# Side-chain edits at the interface of a minibinder and a NodB homology domain

The starting design is a 77-residue minibinder that lays two strands alongside strands of its target, a bacterial NodB homology domain-containing protein, and covers nearby hydrophobic surfaces with two helices. All structures and binding effects described here are computed, not measured.

Target: MWRLKDTSINDVSSGKVSADLLYQNGFKVIGWDIEWQHDAKTKVPIQTVTDIMELIEMRLKENKTVRKGHLVLLAHDEMFRMGWEESELKKLIGKLKRRGCYRFEHLRNYPD

Starting design: PPSLYIFFAFQFPGLSSLPVAVPRSRDPATARKVLKELRKLGLVVGVAPELLDDDDDDDDDAKAFYDAFQKFLDEDQ

A model of the two together, with the target as the first chain:
């Protein structure tokens, strides 16, 4: 059993400890590159679909992702619970697919 | 071509400081048990919607959204 011995001396270490425990217990642990943020009260997204598309392009072009050639977008499902068909997420994915220069993958396939 | 991945975080405060966990097993009961133990240890993580700690009908909309998202993501690839 782990122990957090006081105090945040382990803040960076506790991220590693958490990752190791998750991995040992049947999880894959993945960092993210971009967070699609929302206002906590209104649930309105802070970045537009276009903003997110530009961030994706720039991060990949500049090799500023955790793993070169791989980009993880963190989204909060609360922002999209109005329904899939009207969601900004569907709009984003549709526009990215129309550009035709990305491969959408499931997180389970993220390289170790 | 570059690979894009999309992850949904649940409403957990402080998620931005911790890694995202994706279960390798598809057994939700086992994964949920492990997550409860890790949360007791102060290790907060985001998970796929099928691992939400409940219940129940309250999650039907989330599951429907996730299913539509996965289906759309897989189309034309």
């Amino acid at each position: 059993m782990w122990r957090l011995k006081d105090t945040s001396i382990n803040d960076v270490s506790s991220g590693k400890v958490s990752a190791d425990l998750l991995y040992q217990n049947g999880f894959k642990v993945i960092g993210w590159d971009i967070e699609w943020q929302h206002d906590a009260k209104t649930k309105v997204p802070i970045q537009t679909v276009t903003d997110i598309m530009e961030l994706i392009e720039m991060r990949l072009k500049e090799n500023k992702t955790v793993r070169k050639g791989h980009l993880v977008l963190l989204a909060h499902d609360e922002m999209f619970r109005m329904g899939w068909e009207e969601s900004e997420l569907k709009k984003l994915i549709g526009k990215l697919k129309r550009r035709g220069c990305y491969r959408f993958e499931h997180l389970r396939n993220y390289p170790d | 071509p570059p690979s894009l991945y999309i992850f949904f975080a649940f409403q957990f405060p402080g998620l931005s400081s911790l890694p995202v966990a994706v279960p390798r097993s598809r057994d939700p009961a086992t994964a949920r048990k492990v997550l409860k133990e890790l949360r007791k240890l102060g290790l907060v993580v985001g998970v796929a919607p099928e691992l939400l700690d409940d219940d129940d009908d309250d999650d039907d909309d989330a599951k429907a959204f996730y299913d539509a998202f996965q289906k759309f993501l897989d189309e034309d690839q």

The binder's first strand pairs with target Leu71 to Ala75, and its second with target Lys28 and Ile30. Its first helix rests on target Leu22 and Phe27, and its second on target Trp84, Leu89 and Ile93. Each mutant is made by editing the working design, the best binder so far, and is compared with it.

## 1. Position 9

Lysine in place of Ala9 leaves predicted affinity about the same. This strand residue keeps its backbone hydrogen bond to target Ala75 and now also touches Leu74, but the added contact brings no evident benefit.

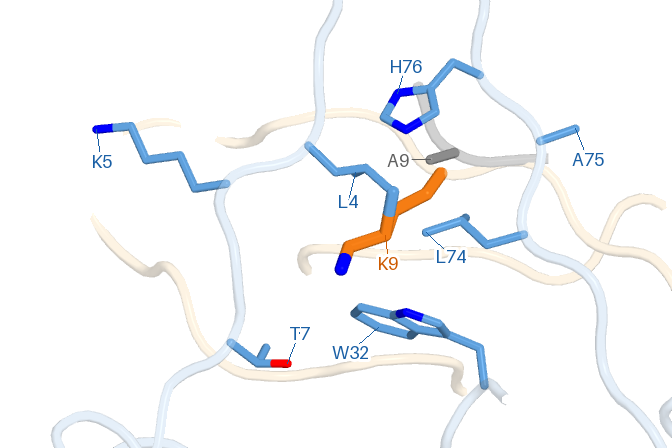
Lysine (orange) in place of Ala9 (gray), with target residues including Leu74, Ala75 and His76 in blue. These views use one predicted model apiece and draw its polar contacts as dashes; the text counts only contacts that most of the models share.

## 2. Positions 1, 11 and 24

With serine in place of Pro1, asparagine in place of Gln11 and glutamate in place of Arg24, computed binding hardly moves. The first two positions have little contact to lose. Glu24 gives up hydrogen bonds to target Tyr23, Gly26 and Phe27 and approaches the like-charged target Asp112. Binder Phe7 gains contacts with target Trp32 and Val72, which may compensate.

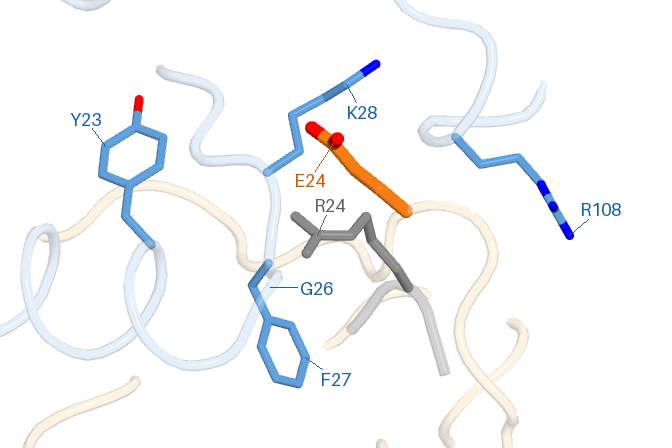
Glutamate in place of Arg24, near target Tyr23, Gly26, Phe27 and Lys28.

## 3. Position 34

The predicted effect of arginine in place of Val34 is neutral. This first-helix position loses target Asn25 but keeps Phe27, perhaps because arginine's aliphatic stem can stand in for valine against the ring.

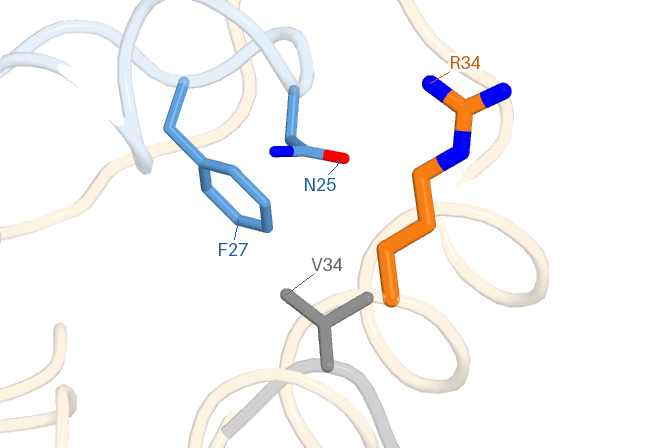
Arginine in place of Val34, beside target Asn25 and Phe27.

## 4. Position 9

Valine in place of Ala9 is predicted to improve binding. Valine, a branched residue well suited to strands, reaches target Leu74 and Leu107 and adds backbone pairing with Leu73. The pose also shifts: binder Tyr5 takes over from Ser3 in bonding to target Gly69, suggesting that the first strand slides by two residues. The gain may reflect this new register as much as the side chain. This mutant becomes the working design.

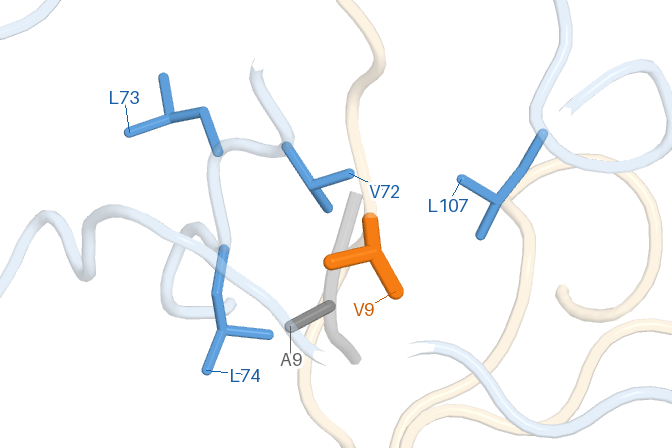
Valine in place of Ala9, near target Leu73, Leu74 and Leu107, with the old binder laid onto the new pose.

## 5. Positions 31, 75 and 77

Glutamate in place of Ala31, aspartate in place of Glu75 and phenylalanine in place of Gln77 together lower predicted affinity. Position 31 leaves target Phe27, whose ring is a poor partner for a carboxylate, and the binder's tail loses hydrogen bonds to target Lys97 and Phe104. Any of these losses could contribute.

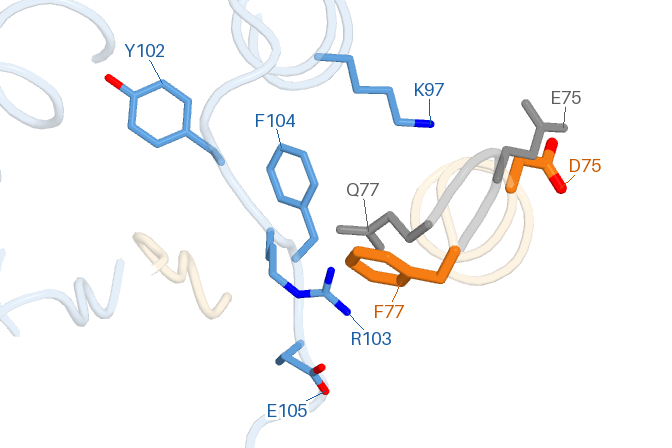
Phenylalanine in place of Gln77 and aspartate in place of Glu75, near target Lys97 and Phe104.

## 6. Position 4

Tyrosine in place of Leu4 makes little difference to computed binding. This loop residue stays against target Leu60 and Tyr102, adding contact with Gly69 and a backbone bond to Cys101. Binder Ile6 meanwhile loses target Leu96, possibly offsetting the gain.

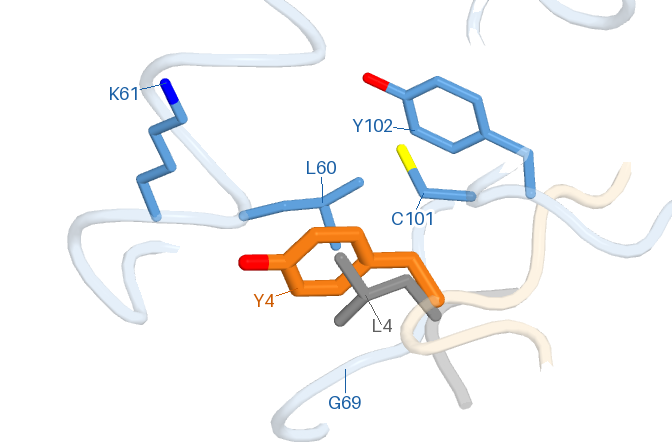
Tyrosine in place of Leu4, among target Leu60, Gly69, Cys101 and Tyr102.

## 7. Positions 8, 38 and 65

For valine in place of Phe8, isoleucine in place of Leu38 and tyrosine in place of Phe65, predicted affinity is essentially unchanged. The smaller Val8 keeps target Leu89 but no longer reaches Leu73, Ile93 or Phe104. Ile38 adds target Leu21, while Tyr65 adds target Met79 and a hydrogen bond to Ser87. Gains and losses may cancel.

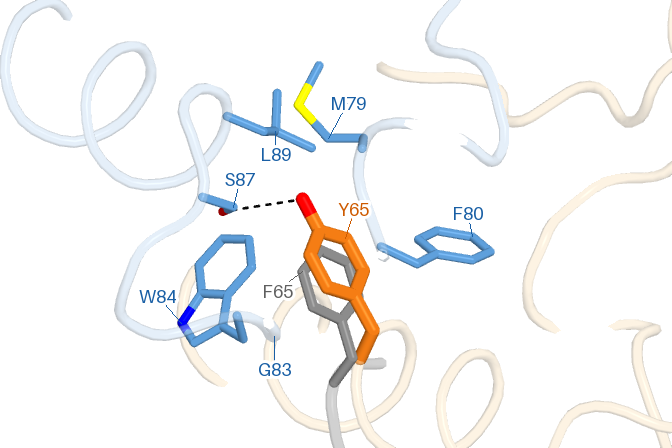
Tyrosine in place of Phe65, near target Met79, Phe80, Trp84 and Ser87.

## 8. Positions 4, 9 and 26

With proline in place of Leu4, alanine in place of Val9 and leucine in place of Arg26, computed binding goes up. Pro4 retains leucine's contacts and adds target Gly69. Leu26 lies against target Gly26 and Phe27, plausibly shielding the ring, whereas arginine had no lasting contact. Ala9 loses valine's side-chain contacts but still pairs with target Leu73 and Ala75, so the shifted register persists without valine. No single edit can be credited, and all three are carried forward.

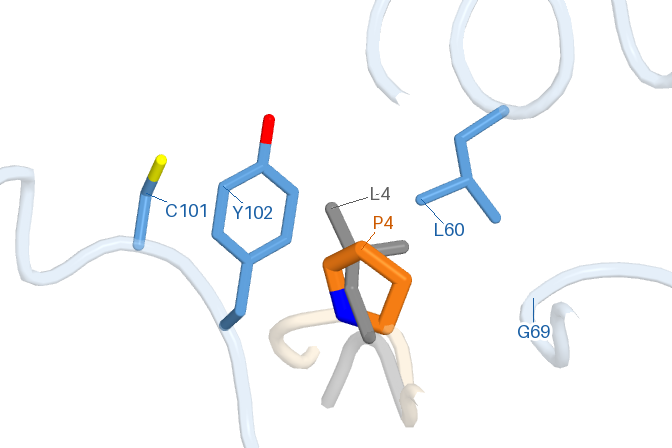
Proline in place of Leu4, near target Leu60, Gly69 and Tyr102.

## 9. Positions 10, 23 and 26

Tyrosine in place of Phe10, alanine in place of Pro23 and histidine in place of Leu26 have a negative predicted effect. Tyr10 exchanges target Ala75 and Met79 for Phe80. Ala23 still touches target Phe27, but binder His26 and Ala21 no longer do. Poorer coverage of that ring is one possible cause.

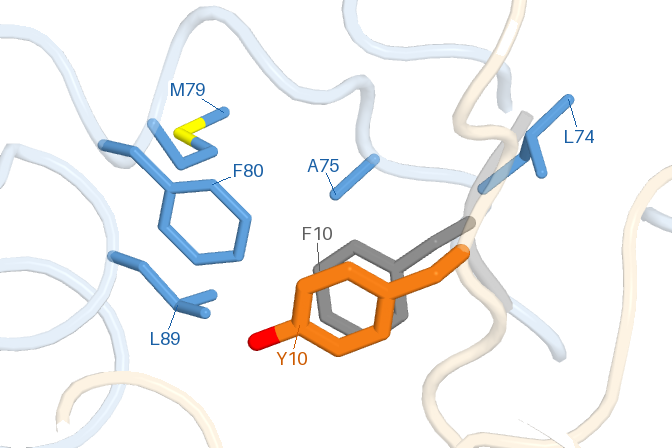
Tyrosine in place of Phe10, among target Ala75, Met79, Phe80 and Leu89.

## 10. Position 7

Tryptophan in place of Phe7 gives higher predicted affinity. Since the strand shifted, this position has occupied a site lined by target His70, Val72, Leu107 and Tyr110. The larger indole keeps phenylalanine's contacts, extends to target Asn109 and Pro111, and forms a hydrogen bond with His70. Fuller packing with a polar partner probably explains the gain, and Trp7 joins the working design.

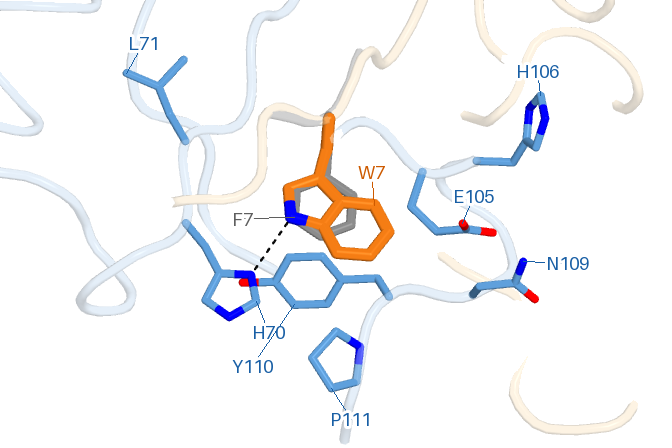
Tryptophan in place of Phe7, with target His70, Asn109, Tyr110 and Pro111.

## 11. Position 70

Phenylalanine in place of Gln70 is predicted to impair binding. Both side chains touch target His106 from the second helix, so the ring finds no new partner. Nearby, binder Leu73 loses that histidine and binder Tyr66 loses a hydrogen bond to target Asp77, suggesting that the ring disturbs its neighbours.

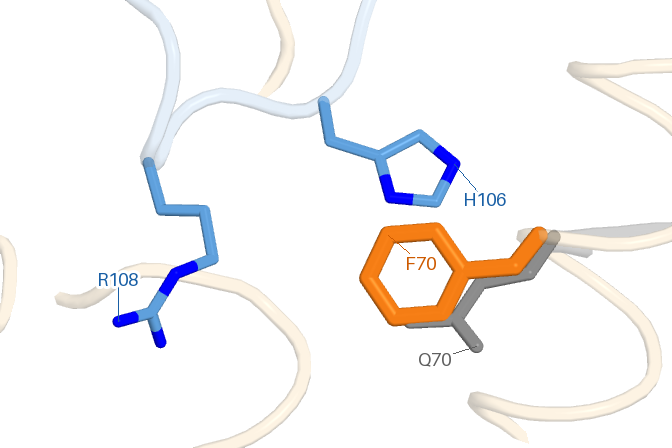
Phenylalanine in place of Gln70, beside target His106 and Arg108.

## 12. Positions 3, 10 and 18

With proline in place of Ser3, leucine in place of Phe10 and histidine in place of Leu18, computed binding goes down. Pro3 adds target Tyr102, Leu10 trades target Ala75 for Phe80, and position 18 remains peripheral. Binder Val20 loses its packing against target Ile30 and Trp32. As in mutant 9, replacing Phe10 accompanies a decline, though neither mutant isolates it.

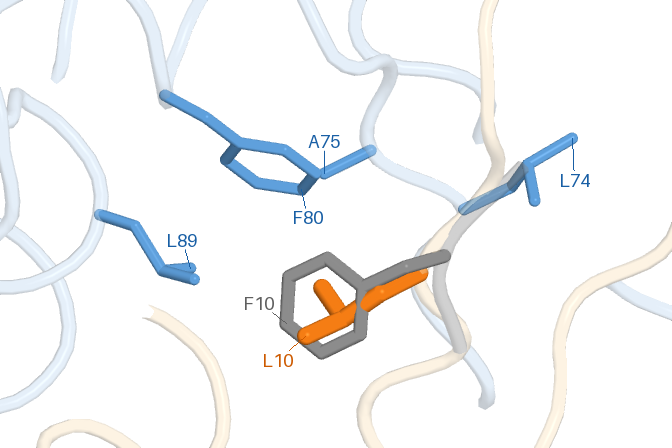
Leucine in place of Phe10, near target Ala75, Phe80 and Leu89.

## 13. Positions 19, 20 and 73

Isoleucine in place of Pro19, leucine in place of Val20 and phenylalanine in place of Leu73 make predicted affinity much lower. Ile19 only grazes target Val29, and Leu20 loses the backbone bond to target Ile30 along with the packing on Ile30 and Trp32, which suggests a partly unpaired second strand. Phe73 exchanges the hydrophobic target Ile93 for Glu105, possibly a further cost.

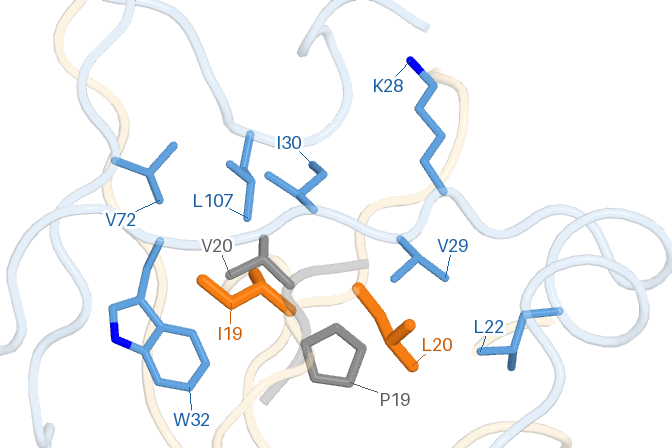
Leucine in place of Val20 and isoleucine in place of Pro19, near target Val29, Ile30 and Trp32.

## 14. Positions 11, 18 and 19

Asparagine in place of Gln11, histidine in place of Leu18 and alanine in place of Pro19 have a positive predicted effect. The shorter Asn11 gives up a backbone bond to target Asp77 but hydrogen-bonds to His76 and touches Leu74. Ala19 loosens from target Val29, while the backbones of binder Ser17 and His18 bond to target Trp32, and binder Ser16 bonds to target Glu35. Removing proline may let the loop settle. Asn11 and His18 each appeared earlier in mutants without a gain, so context may matter. All three edits are kept.

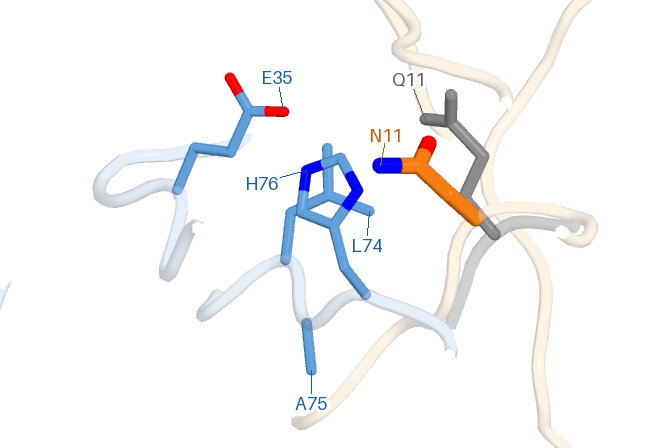
Asparagine in place of Gln11, beside target Leu74, Ala75 and His76.

## 15. Positions 4, 65 and 72

With isoleucine in place of Pro4, methionine in place of Phe65 and tyrosine in place of Phe72, computed binding falls sharply. Ile4 reaches further hydrophobic residues, but the pose shifts and binder Tyr5 loses its bond to target Gly69. Met65 loses target Trp84, Ser87 and Leu89, whereas Tyr72 preserves the earlier contacts. The displaced strand and the missing ring at position 65 are both plausible causes.

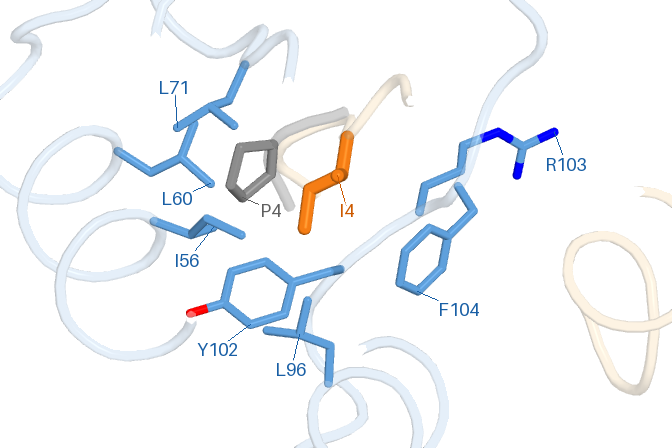
Isoleucine in place of Pro4, near target Ile56, Leu60 and Phe104, with the old binder laid onto the new pose.

## 16. Positions 24, 31 and 70

Methionine in place of Arg24, tyrosine in place of Ala31 and valine in place of Gln70 are predicted to impair binding severely. Met24 keeps only target Phe27, losing hydrogen bonds to Tyr23 and Gly26. Tyr31 and Val70 retain target Phe27 and His106, respectively. Because mutant 2 tolerated losing Arg24, the missing bonds may not be the whole explanation. Crowding at position 31 or valine's low helix propensity could contribute.

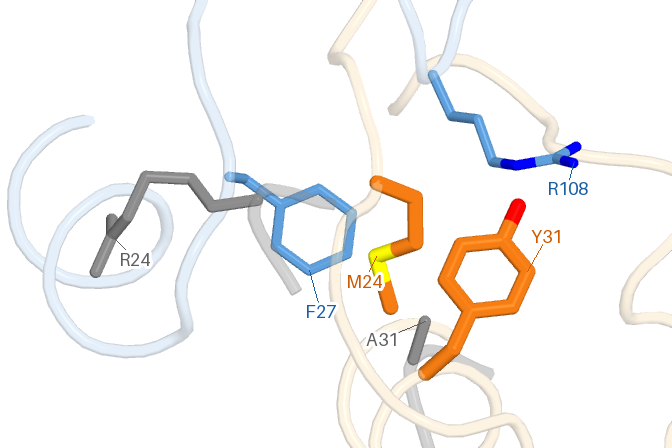
Methionine in place of Arg24 and tyrosine in place of Ala31, with target Phe27 and Arg108.

## The resulting design and the target's preferences

Mutant 14 is the best overall, with a confidently modelled interface and much higher predicted affinity than the starting design. It differs from the start in carrying Pro4, Trp7, Asn11, His18, Ala19 and Leu26.

Final design: PPSPYIWFAFNFPGLSSHAVAVPRSLDPATARKVLKELRKLGLVVGVAPELLDDDDDDDDDAKAFYDAFQKFLDEDQ

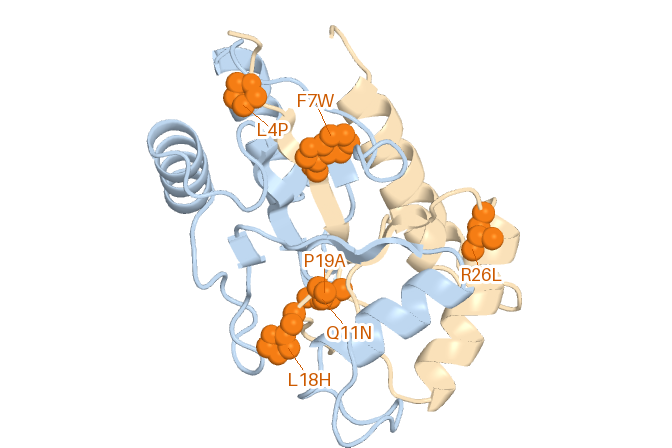
The final complex, with the target in pale blue, the binder in pale orange and side chains that differ from the start as orange spheres.

The predictions favor a binder that pairs with both target strands and covers the adjoining hydrophobic surfaces. On the first strand, the clearest preference is tryptophan at position 7, beside target His70 and Tyr110. Alanine suffices at position 9, and phenylalanine appears preferable at 10. On the second strand, Val20 and Val22 maintain pairing with target Ile30 and Lys28.

With less certainty, since these edits came in groups, the predictions favor proline at binder position 4, a short amide at 11 and a loop able to bond to target Trp32. They also favor leucine at 26 and a small residue at 31 against target Phe27, and an aromatic ring at 65 against target Trp84. They disfavor phenylalanine at 70, and combinations that unpair the second strand, uncover target Phe27 or pull position 65 away from target Trp84.